A nanobody against large ribosomal subunit protein uL30m

The target was uL30m, a protein of the large subunit of the mitochondrial ribosome.

Target sequence, possibly one domain of the full protein: MSFFRITLHRSAIGLPTRTRSVLQALGLRRRCQTVFHPVSPQFAGMIFKVKELVRVEEVEHALTKTEMQDERRPEPGFYLEKAVPR

Starting nanobody (VHH), 124 residues: QVQLQESGGGLVQAGGSLRLSCTTSGFTSGVYFISWFRQAPGEEREFVGAINGSSGSTDYADSVKGRFTISRDNAKNTFYLQMNSLKTEDTAVYYCAKLVFPKPGSGRPMEDYWGQGTQVTVSS

A model of the two together, with the target as the first chain:
């Protein structure tokens, strides 16, 4: 399962409410924040709406950013299909 | 080099149907999506729907869900937007776009490619 690694690199201050709502739905609240979402058409469409504000890469694992996520289980910050612990 | 061309737009009565085509050229490595957007005069561009170029998975905006369907041909060179039960509010210029997401370490940014747009007008 591949993931989008999405980083907000520009401020959303002064942008239309629609744009800020998309960032909030992606979980991006502040500049330089990074989030991971499964590769899907829904997230691709959302990313597109804010493409000038974000940097996006396709990664195989949500834990490629090891320093920020080492406090959880070693491999997945998410289980392969959703972030629900057993 | 990726290029996109929309076709199939036109005038249609409310309640009618129309199928748009998006013909793509050029191959893309990595994950990509074909997305449809629309823009009415004086309004911001609105997401309509998207299809994963490999898996065929689709998603749609709430405003068109159940009425619009995105599909692709067997050669994966042409993507379709089937629009049913059209309303006057669906009147807009419709664009197809290809979104390509790079692998880490490639040095490449996210890429977007756009067609020229095709006008859809729904009369009452």
């Amino acid at each position: 399962m591949s993931f989008f690694r999405i980083t907000l690199h520009r401020s959303a201050i002064g942008l239309p409410t629609r744009t800020r709502s998309v960032l909030q739905a992606l979980g991006l609240r502040r500049r330089c924040q990074t989030v991971f979402h499964p590769v899907s058409p829904q997230f691709a469409g959302m990313i597109f709406k804010v493409k000038e504000l974000v940097r996006v890469e396709e990664v195989e694992h949500a834990l490629t950013k090891t320093e920020m996520q080492d406090e959880r289980r070693p491999e997945p910050g998410f289980y392969l299909e959703k972030a629900v612990p057993r | 080099q990726v290029q996109l061309q929309e076709s199939g737009g036109g005038l249609v009565q409310a309640g009618g149907s129309l199928r748009l085509s998006c013909t793509t050229s050029g191959f893309t490595s990595g994950v990509y999506f074909i997305s449809w957007f629309r823009q009415a005069p004086g309004e911001e561009r609105e997401f309509v729907g998207a299809i994963n170029g490999s898996s065929g998975s689709t998603d749609y905006a709430d405003s068109v869900k159940g009425r619009f369907t995105i599909s692709r041909d067997n050669a994966k060179n042409t993507f379709y937007l089937q629009m049913n039960s059209l309303k006057t509010e669906d009147t807009a210029v419709y664009y197809c776009a290809k979104l390509v997401f790079p692998k880490p370490g490639s040095g490449r940014p996210m890429e977007d490619y756009w067609g020229q747009g095709t006008q859809v007008t729904v009369s009452s």

The site on the target comprised helical residues (Pro41, Gln42, Ala44, Gly45, Ile47, Phe48 and Lys51), strand residues (Phe4 and Arg55 through Val59) and the loop residues Val39 and Ser40. Numbering runs sequentially along each chain and follows no antibody scheme.

Every structure and outcome here reflects a computed view of the interface, and none was measured in a laboratory. A script chose each mutation and applied it to the working design, the best sequence found up to that point. At first this was the starting nanobody, which could not be placed on the target with confidence.

1. The Leu99Val mutant, altered in CDR3, was predicted to leave the binder less able to bind the target. Valine kept the position hydrophobic but shortened its reach and moved the branch point next to the backbone. Neither sequence gave a reliable complex, so the loss could not be traced to a contact.

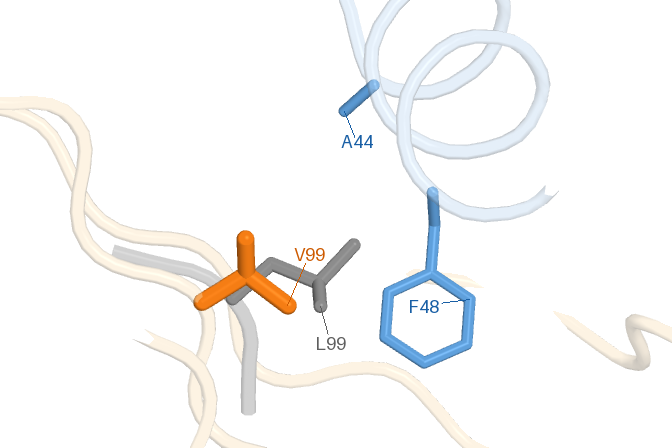
Binder mutation Leu99Val, with the old side chain in gray, the new one in orange, and target Ala44 and Phe48 in blue. Dashes in these pictures mark polar contacts in a single prediction; the discussion ignores those that don't recur across predictions.

2. For Phe33Pro, in CDR1, the computed effect on binding was unfavorable. Proline removed both an aromatic ring and a backbone hydrogen-bond donor. Either change may have mattered, but the binder's placement was uncertain before and after.

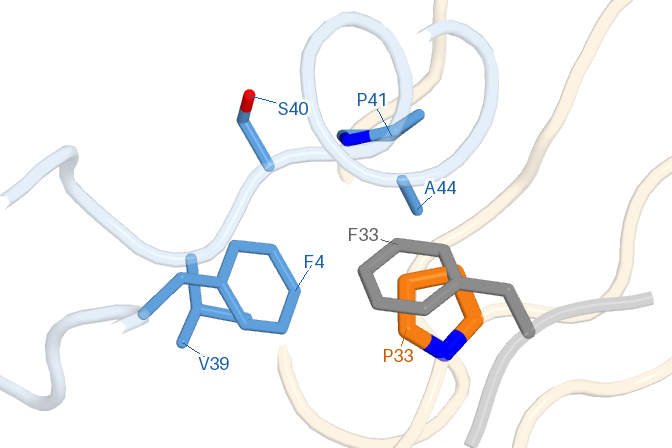
Binder mutation Phe33Pro with target Phe4, Val39, Ser40, Pro41 and Ala44.

3. The binder was modified in CDR3 through Met110Arg, and its predicted affinity fell. A flexible, nonpolar side chain gave way to a positively charged one that is costly to bury. Without a dependable structure, burial of that charge remained only a possible cause.

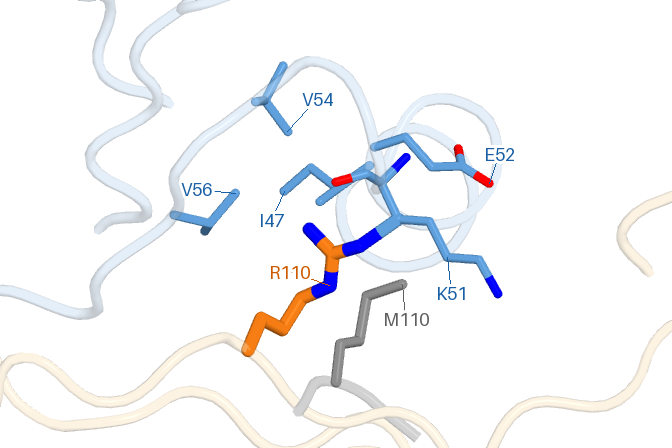
Binder mutation Met110Arg with target Ile47, Lys51, Glu52, Val54 and Val56.

4. The Leu99Asp mutant was expected to bind less well than the working design. Again no contacts could be assigned. Since both nonpolar valine and charged aspartate fared poorly at this CDR3 position, the loss of hydrophobic bulk was a plausible common factor.

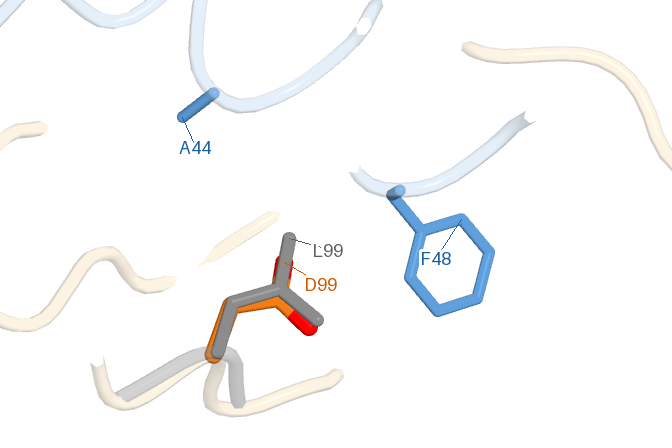
Binder mutation Leu99Asp with target Ala44 and Phe48.

5. Met110Glu, in CDR3, was modelled as unfavorable for binding, and the complex stayed ill defined. Charges of both signs had now done worse than methionine, which suggested a preference for a nonpolar side chain here.

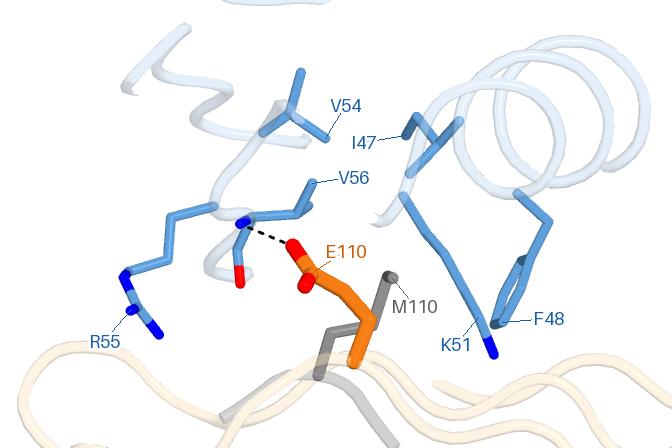
Binder mutation Met110Glu with target Ile47, Phe48, Lys51, Val54, Arg55 and Val56.

6. With Phe33Val in CDR1, predicted affinity held about steady. This mutant could be placed on the target, where its valine rested against target Pro41 and Ala44, suitable partners for a small hydrocarbon group. The working design offered no reliable contacts for comparison, and the mutation was not kept.

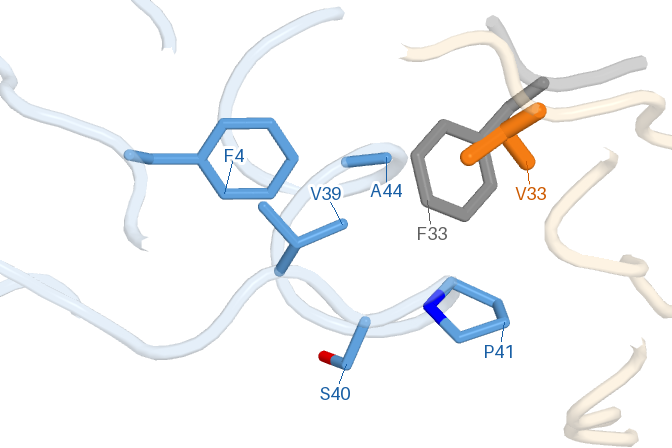
Binder mutation Phe33Val with target Phe4, Val39, Ser40, Pro41 and Ala44.

7. The Phe101Trp mutant, changed in CDR3, was predicted to be a weaker binder. Tryptophan preserved aromatic character while enlarging the ring system and adding a polar NH. Neither complex was defined well enough to show which difference mattered.

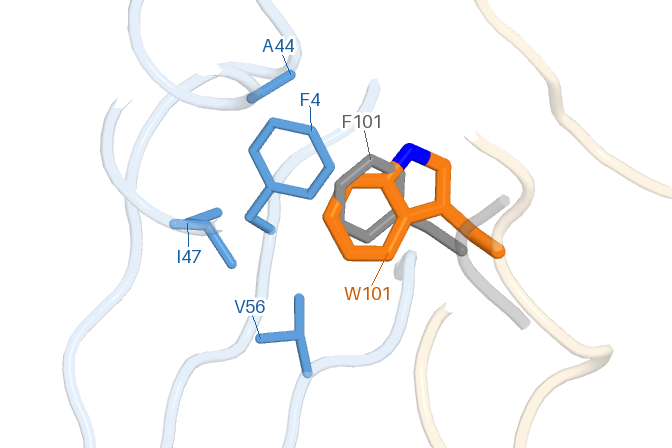
Binder mutation Phe101Trp with target Phe4, Ala44, Ile47 and Val56.

8. Asp112Ser, in CDR3, had essentially no effect on computed binding. It removed a negative charge, but from a binder with no settled position before or after, so it said little about the value of that charge in a formed interface. The starting sequence remained the working design.

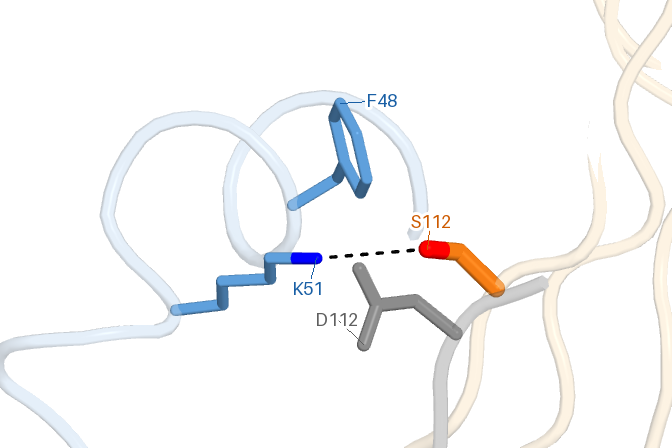
Binder mutation Asp112Ser with target Phe48 and Lys51.

9. CDR3 was modified through Pro104Gly, and predicted affinity rose sharply. The previously uncertain complex became well defined, with the backbone of Gly104 hydrogen-bonded to the backbone of target Glu58, a strand residue. Proline has no amide hydrogen and restricts the chain, whereas glycine can donate a hydrogen bond and adopt unusual backbone angles. Either property may have let the loop lie along the target strand. This mutant became the working design.

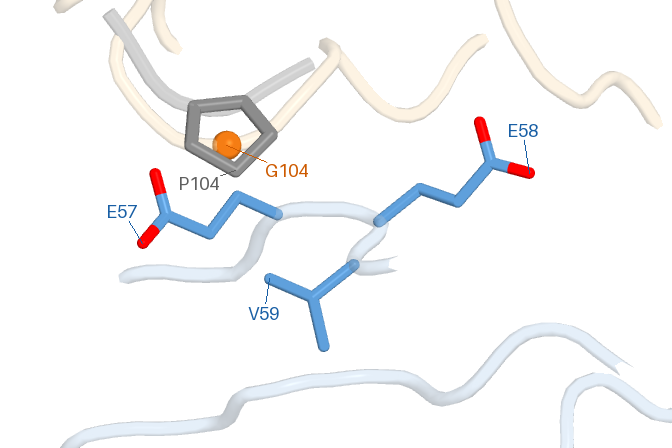
Binder mutation Pro104Gly with target Glu57, Glu58 and Val59.

10. The Phe33Tyr mutant was expected to be far less able to bind than the new working design. In CDR1, Phe33 had nestled among target Phe4, Val39, Ser40, Pro41 and Ala44. Tyrosine still touched Ser40, Pro41 and Ala44 and made a hydrogen bond to the Ser40 backbone, but it lost Phe4 and Val39. Elsewhere, binder Lys103 ceased to pack against target Glu58, as did binder Asp112 against target Phe48. Accommodating the hydroxyl probably shifted the binder, at a cost the new bond could not repay.

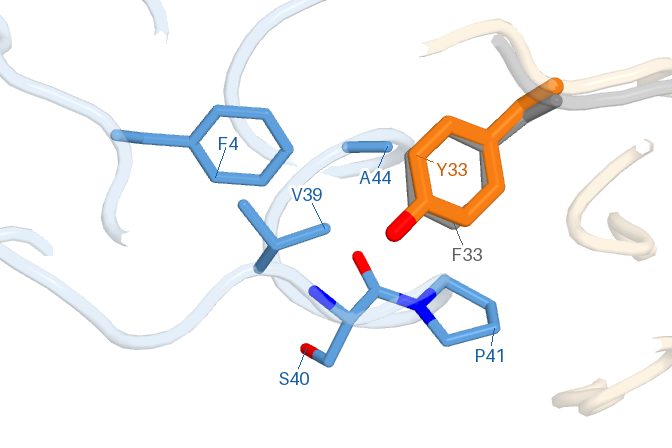
Binder mutation Phe33Tyr with target Phe4, Val39, Ser40, Pro41 and Ala44.

11. For Asp59Ser, in CDR2, the modelled effect on binding was neutral. Serine lay against target Pro41 and Gln42, just as aspartate had. The carboxylate had formed no salt bridge with the target, which may explain why it was dispensable. The working design kept Asp59.

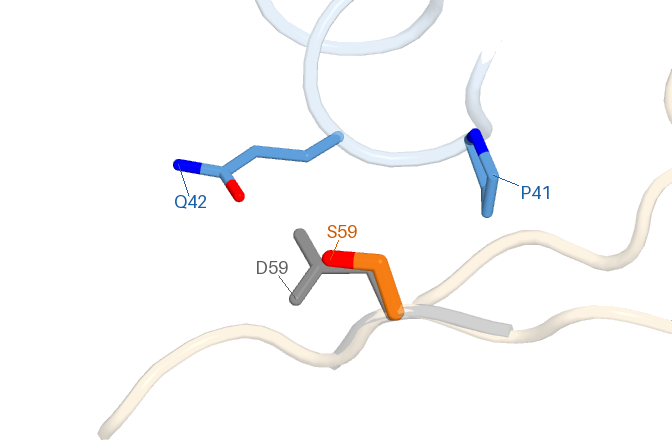
Binder mutation Asp59Ser with target Pro41 and Gln42.

12. When CDR3 was altered through Asp112Gln, predicted affinity declined. Aspartate had packed against target Phe48 and formed a salt bridge with target Lys51. Neutral glutamine still touched the lysine but supplied neither the ion pair nor the Phe48 contact. The earlier tolerance of serine, before Pro104Gly, suggested that these interactions counted only once the binder was seated.

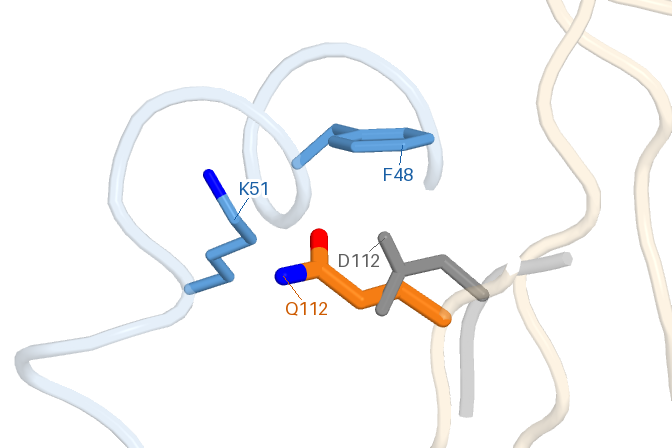
Binder mutation Asp112Gln with target Phe48 and Lys51.

13. The Asp59Thr mutant was predicted to bind about as well as the working design, and it was not carried forward. Threonine preserved the contacts with target Pro41 and Gln42. This CDR2 position appeared to accept small polar side chains, with or without a charge.

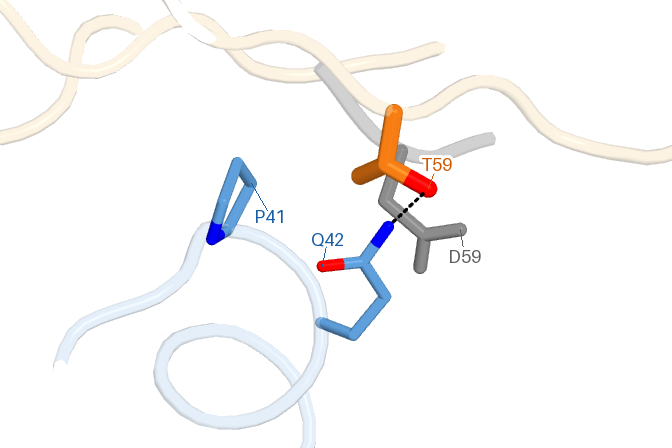
Binder mutation Asp59Thr with target Pro41 and Gln42.

14. Asp112Arg, a charge reversal in CDR3, was computed to be unfavorable for binding. Arginine lay against target Phe48 and Lys51, hydrogen-bonded to the Phe48 backbone and formed a salt bridge with target Glu52. Binder Ala97 also gained contact with Phe48. The salt bridge to Lys51 was gone, however, and setting a positive charge beside that lysine may have outweighed the additions. A richer set of contacts did not ensure a better prediction.

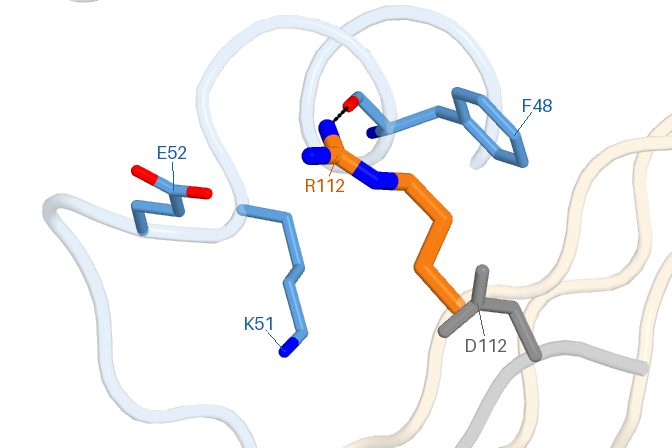
Binder mutation Asp112Arg with target Phe48, Lys51 and Glu52.

15. The binder was modified in CDR2 through Ser57Leu, and its expected affinity fell. Serine had sat against target Pro41, whereas the larger leucine only grazed it, and binder Ala50 came into contact with that proline. The extra bulk seemingly fitted poorly and rearranged the local packing.

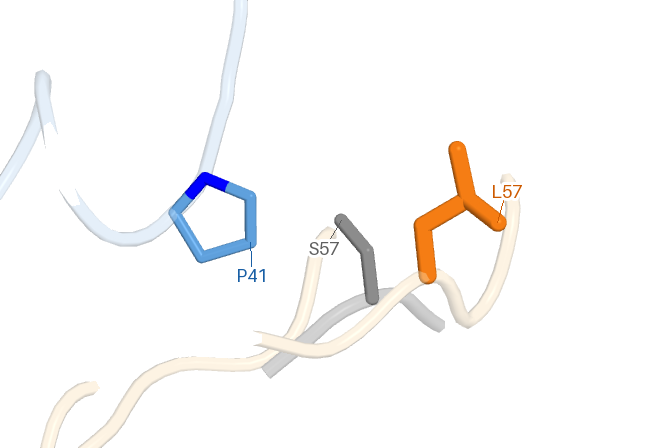
Binder mutation Ser57Leu with target Pro41.

16. The Phe101Trp mutation, now made alongside Gly104, was predicted to leave the binder much less able to bind. From CDR3, Phe101 had occupied a hydrophobic patch formed by target Phe4, Ala44, Ile47 and Val56, where helix and strands meet. With tryptophan, the binder could no longer be positioned reliably. The larger ring was probably too big for this space, consistent with its poor showing in the starting sequence.

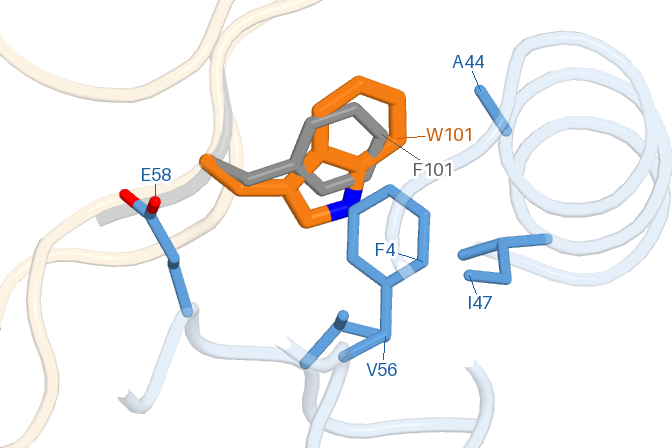
Binder mutation Phe101Trp with target Phe4, Ala44, Ile47, Val56 and Glu58.

17. For Leu99Trp, in CDR3, the computed effect on binding was favorable. Leucine had reached only target Phe48, while tryptophan kept that contact and extended over target Ala44 and Gly45. Such small residues leave a shallow stretch of helix that a broad, flat ring can cover, an interpretation that also fitted the losses with the shorter valine and aspartate. Binder Lys103 gave up its packing against target Glu58, apparently a lesser cost. Trp99 joined Gly104 in the working design.

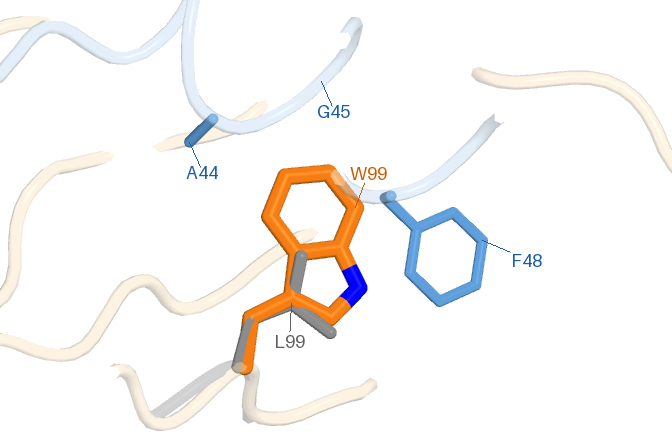
Binder mutation Leu99Trp with target Ala44, Gly45 and Phe48.

18. With Phe33Thr in CDR1, predicted affinity dropped steeply. The phenyl ring had spanned target Phe4, Val39, Ser40, Pro41 and Ala44, and without it no trustworthy complex emerged. Threonine was probably too small and polar for this surface. Similarly sized valine had been neutral, but it lacks a hydroxyl and was tested in a design with no defined interface to lose.

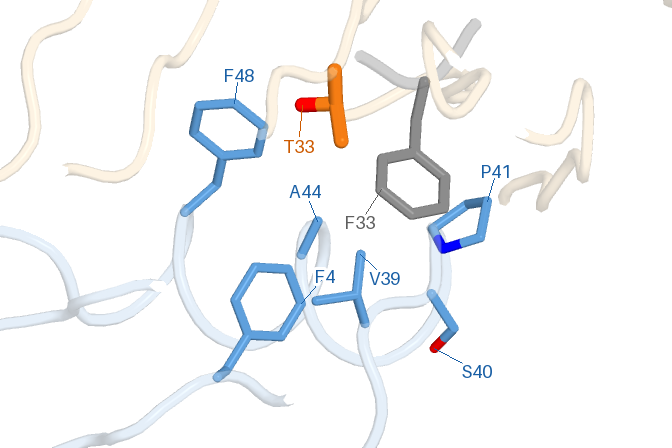
Binder mutation Phe33Thr with target Phe4, Val39, Ser40, Pro41, Ala44 and Phe48.

19. The Val31Thr mutant, altered in CDR1, was expected to be about as able to bind as the working design. Valine had packed against target Glu58 and hydrogen-bonded to it through the binder backbone. Threonine also made a hydrogen bond to Glu58 but lost the packing. The exchange appeared roughly even, and Val31 was retained.

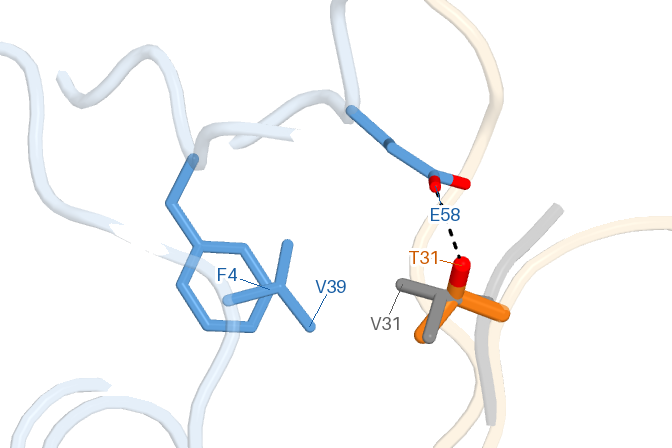
Binder mutation Val31Thr with target Phe4, Val39 and Glu58.

The best design overall was mutant 17, which carried Pro104Gly and Leu99Trp. It had a confidently modelled interface and was predicted to bind far better than the starting nanobody.

Final sequence: QVQLQESGGGLVQAGGSLRLSCTTSGFTSGVYFISWFRQAPGEEREFVGAINGSSGSTDYADSVKGRFTISRDNAKNTFYLQMNSLKTEDTAVYYCAKWVFPKGGSGRPMEDYWGQGTQVTVSS

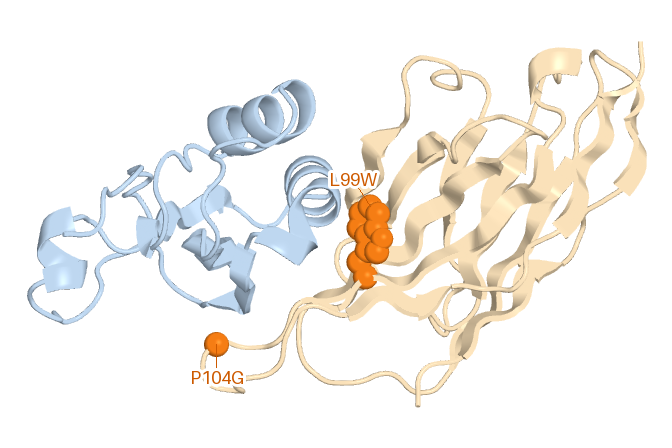
The whole final complex, with the target in pale blue, the binder in pale orange, and the Leu99Trp and Pro104Gly positions as orange spheres.

Against this target, the predictions favored a CDR3 able to pair its backbone with the target strand. Glycine at binder position 104 gave the largest gain. In the final model, binder Pro102 and Gly104 bonded to the backbone of target Glu58, the backbone of binder Gly105 bonded to target Glu57, and binder Lys103 formed a salt bridge with Glu58.

They also favored hydrophobic side chains sized to each part of the surface. These were phenylalanine at binder position 33 around target Pro41, phenylalanine at 101 between helix and strands, and tryptophan at 99 across target Ala44, Gly45 and Phe48. Binder Met110 lay against target Phe48 and Val56, and the framework residues Phe37 and Trp114, which were never varied, also met Phe48. Beside this nonpolar cluster, aspartate was preferred at binder position 112, opposite target Lys51.

Binder position 59 tolerated serine or threonine, and position 31 tolerated threonine. The predictions argued against proline at 104, valine or aspartate at 99, tryptophan at 101, leucine in place of the small Ser57, glutamine or arginine at 112, and tyrosine, threonine or proline at 33. Charge at 110 was also disfavored, although it was tested only before the binder had a defined position on the target.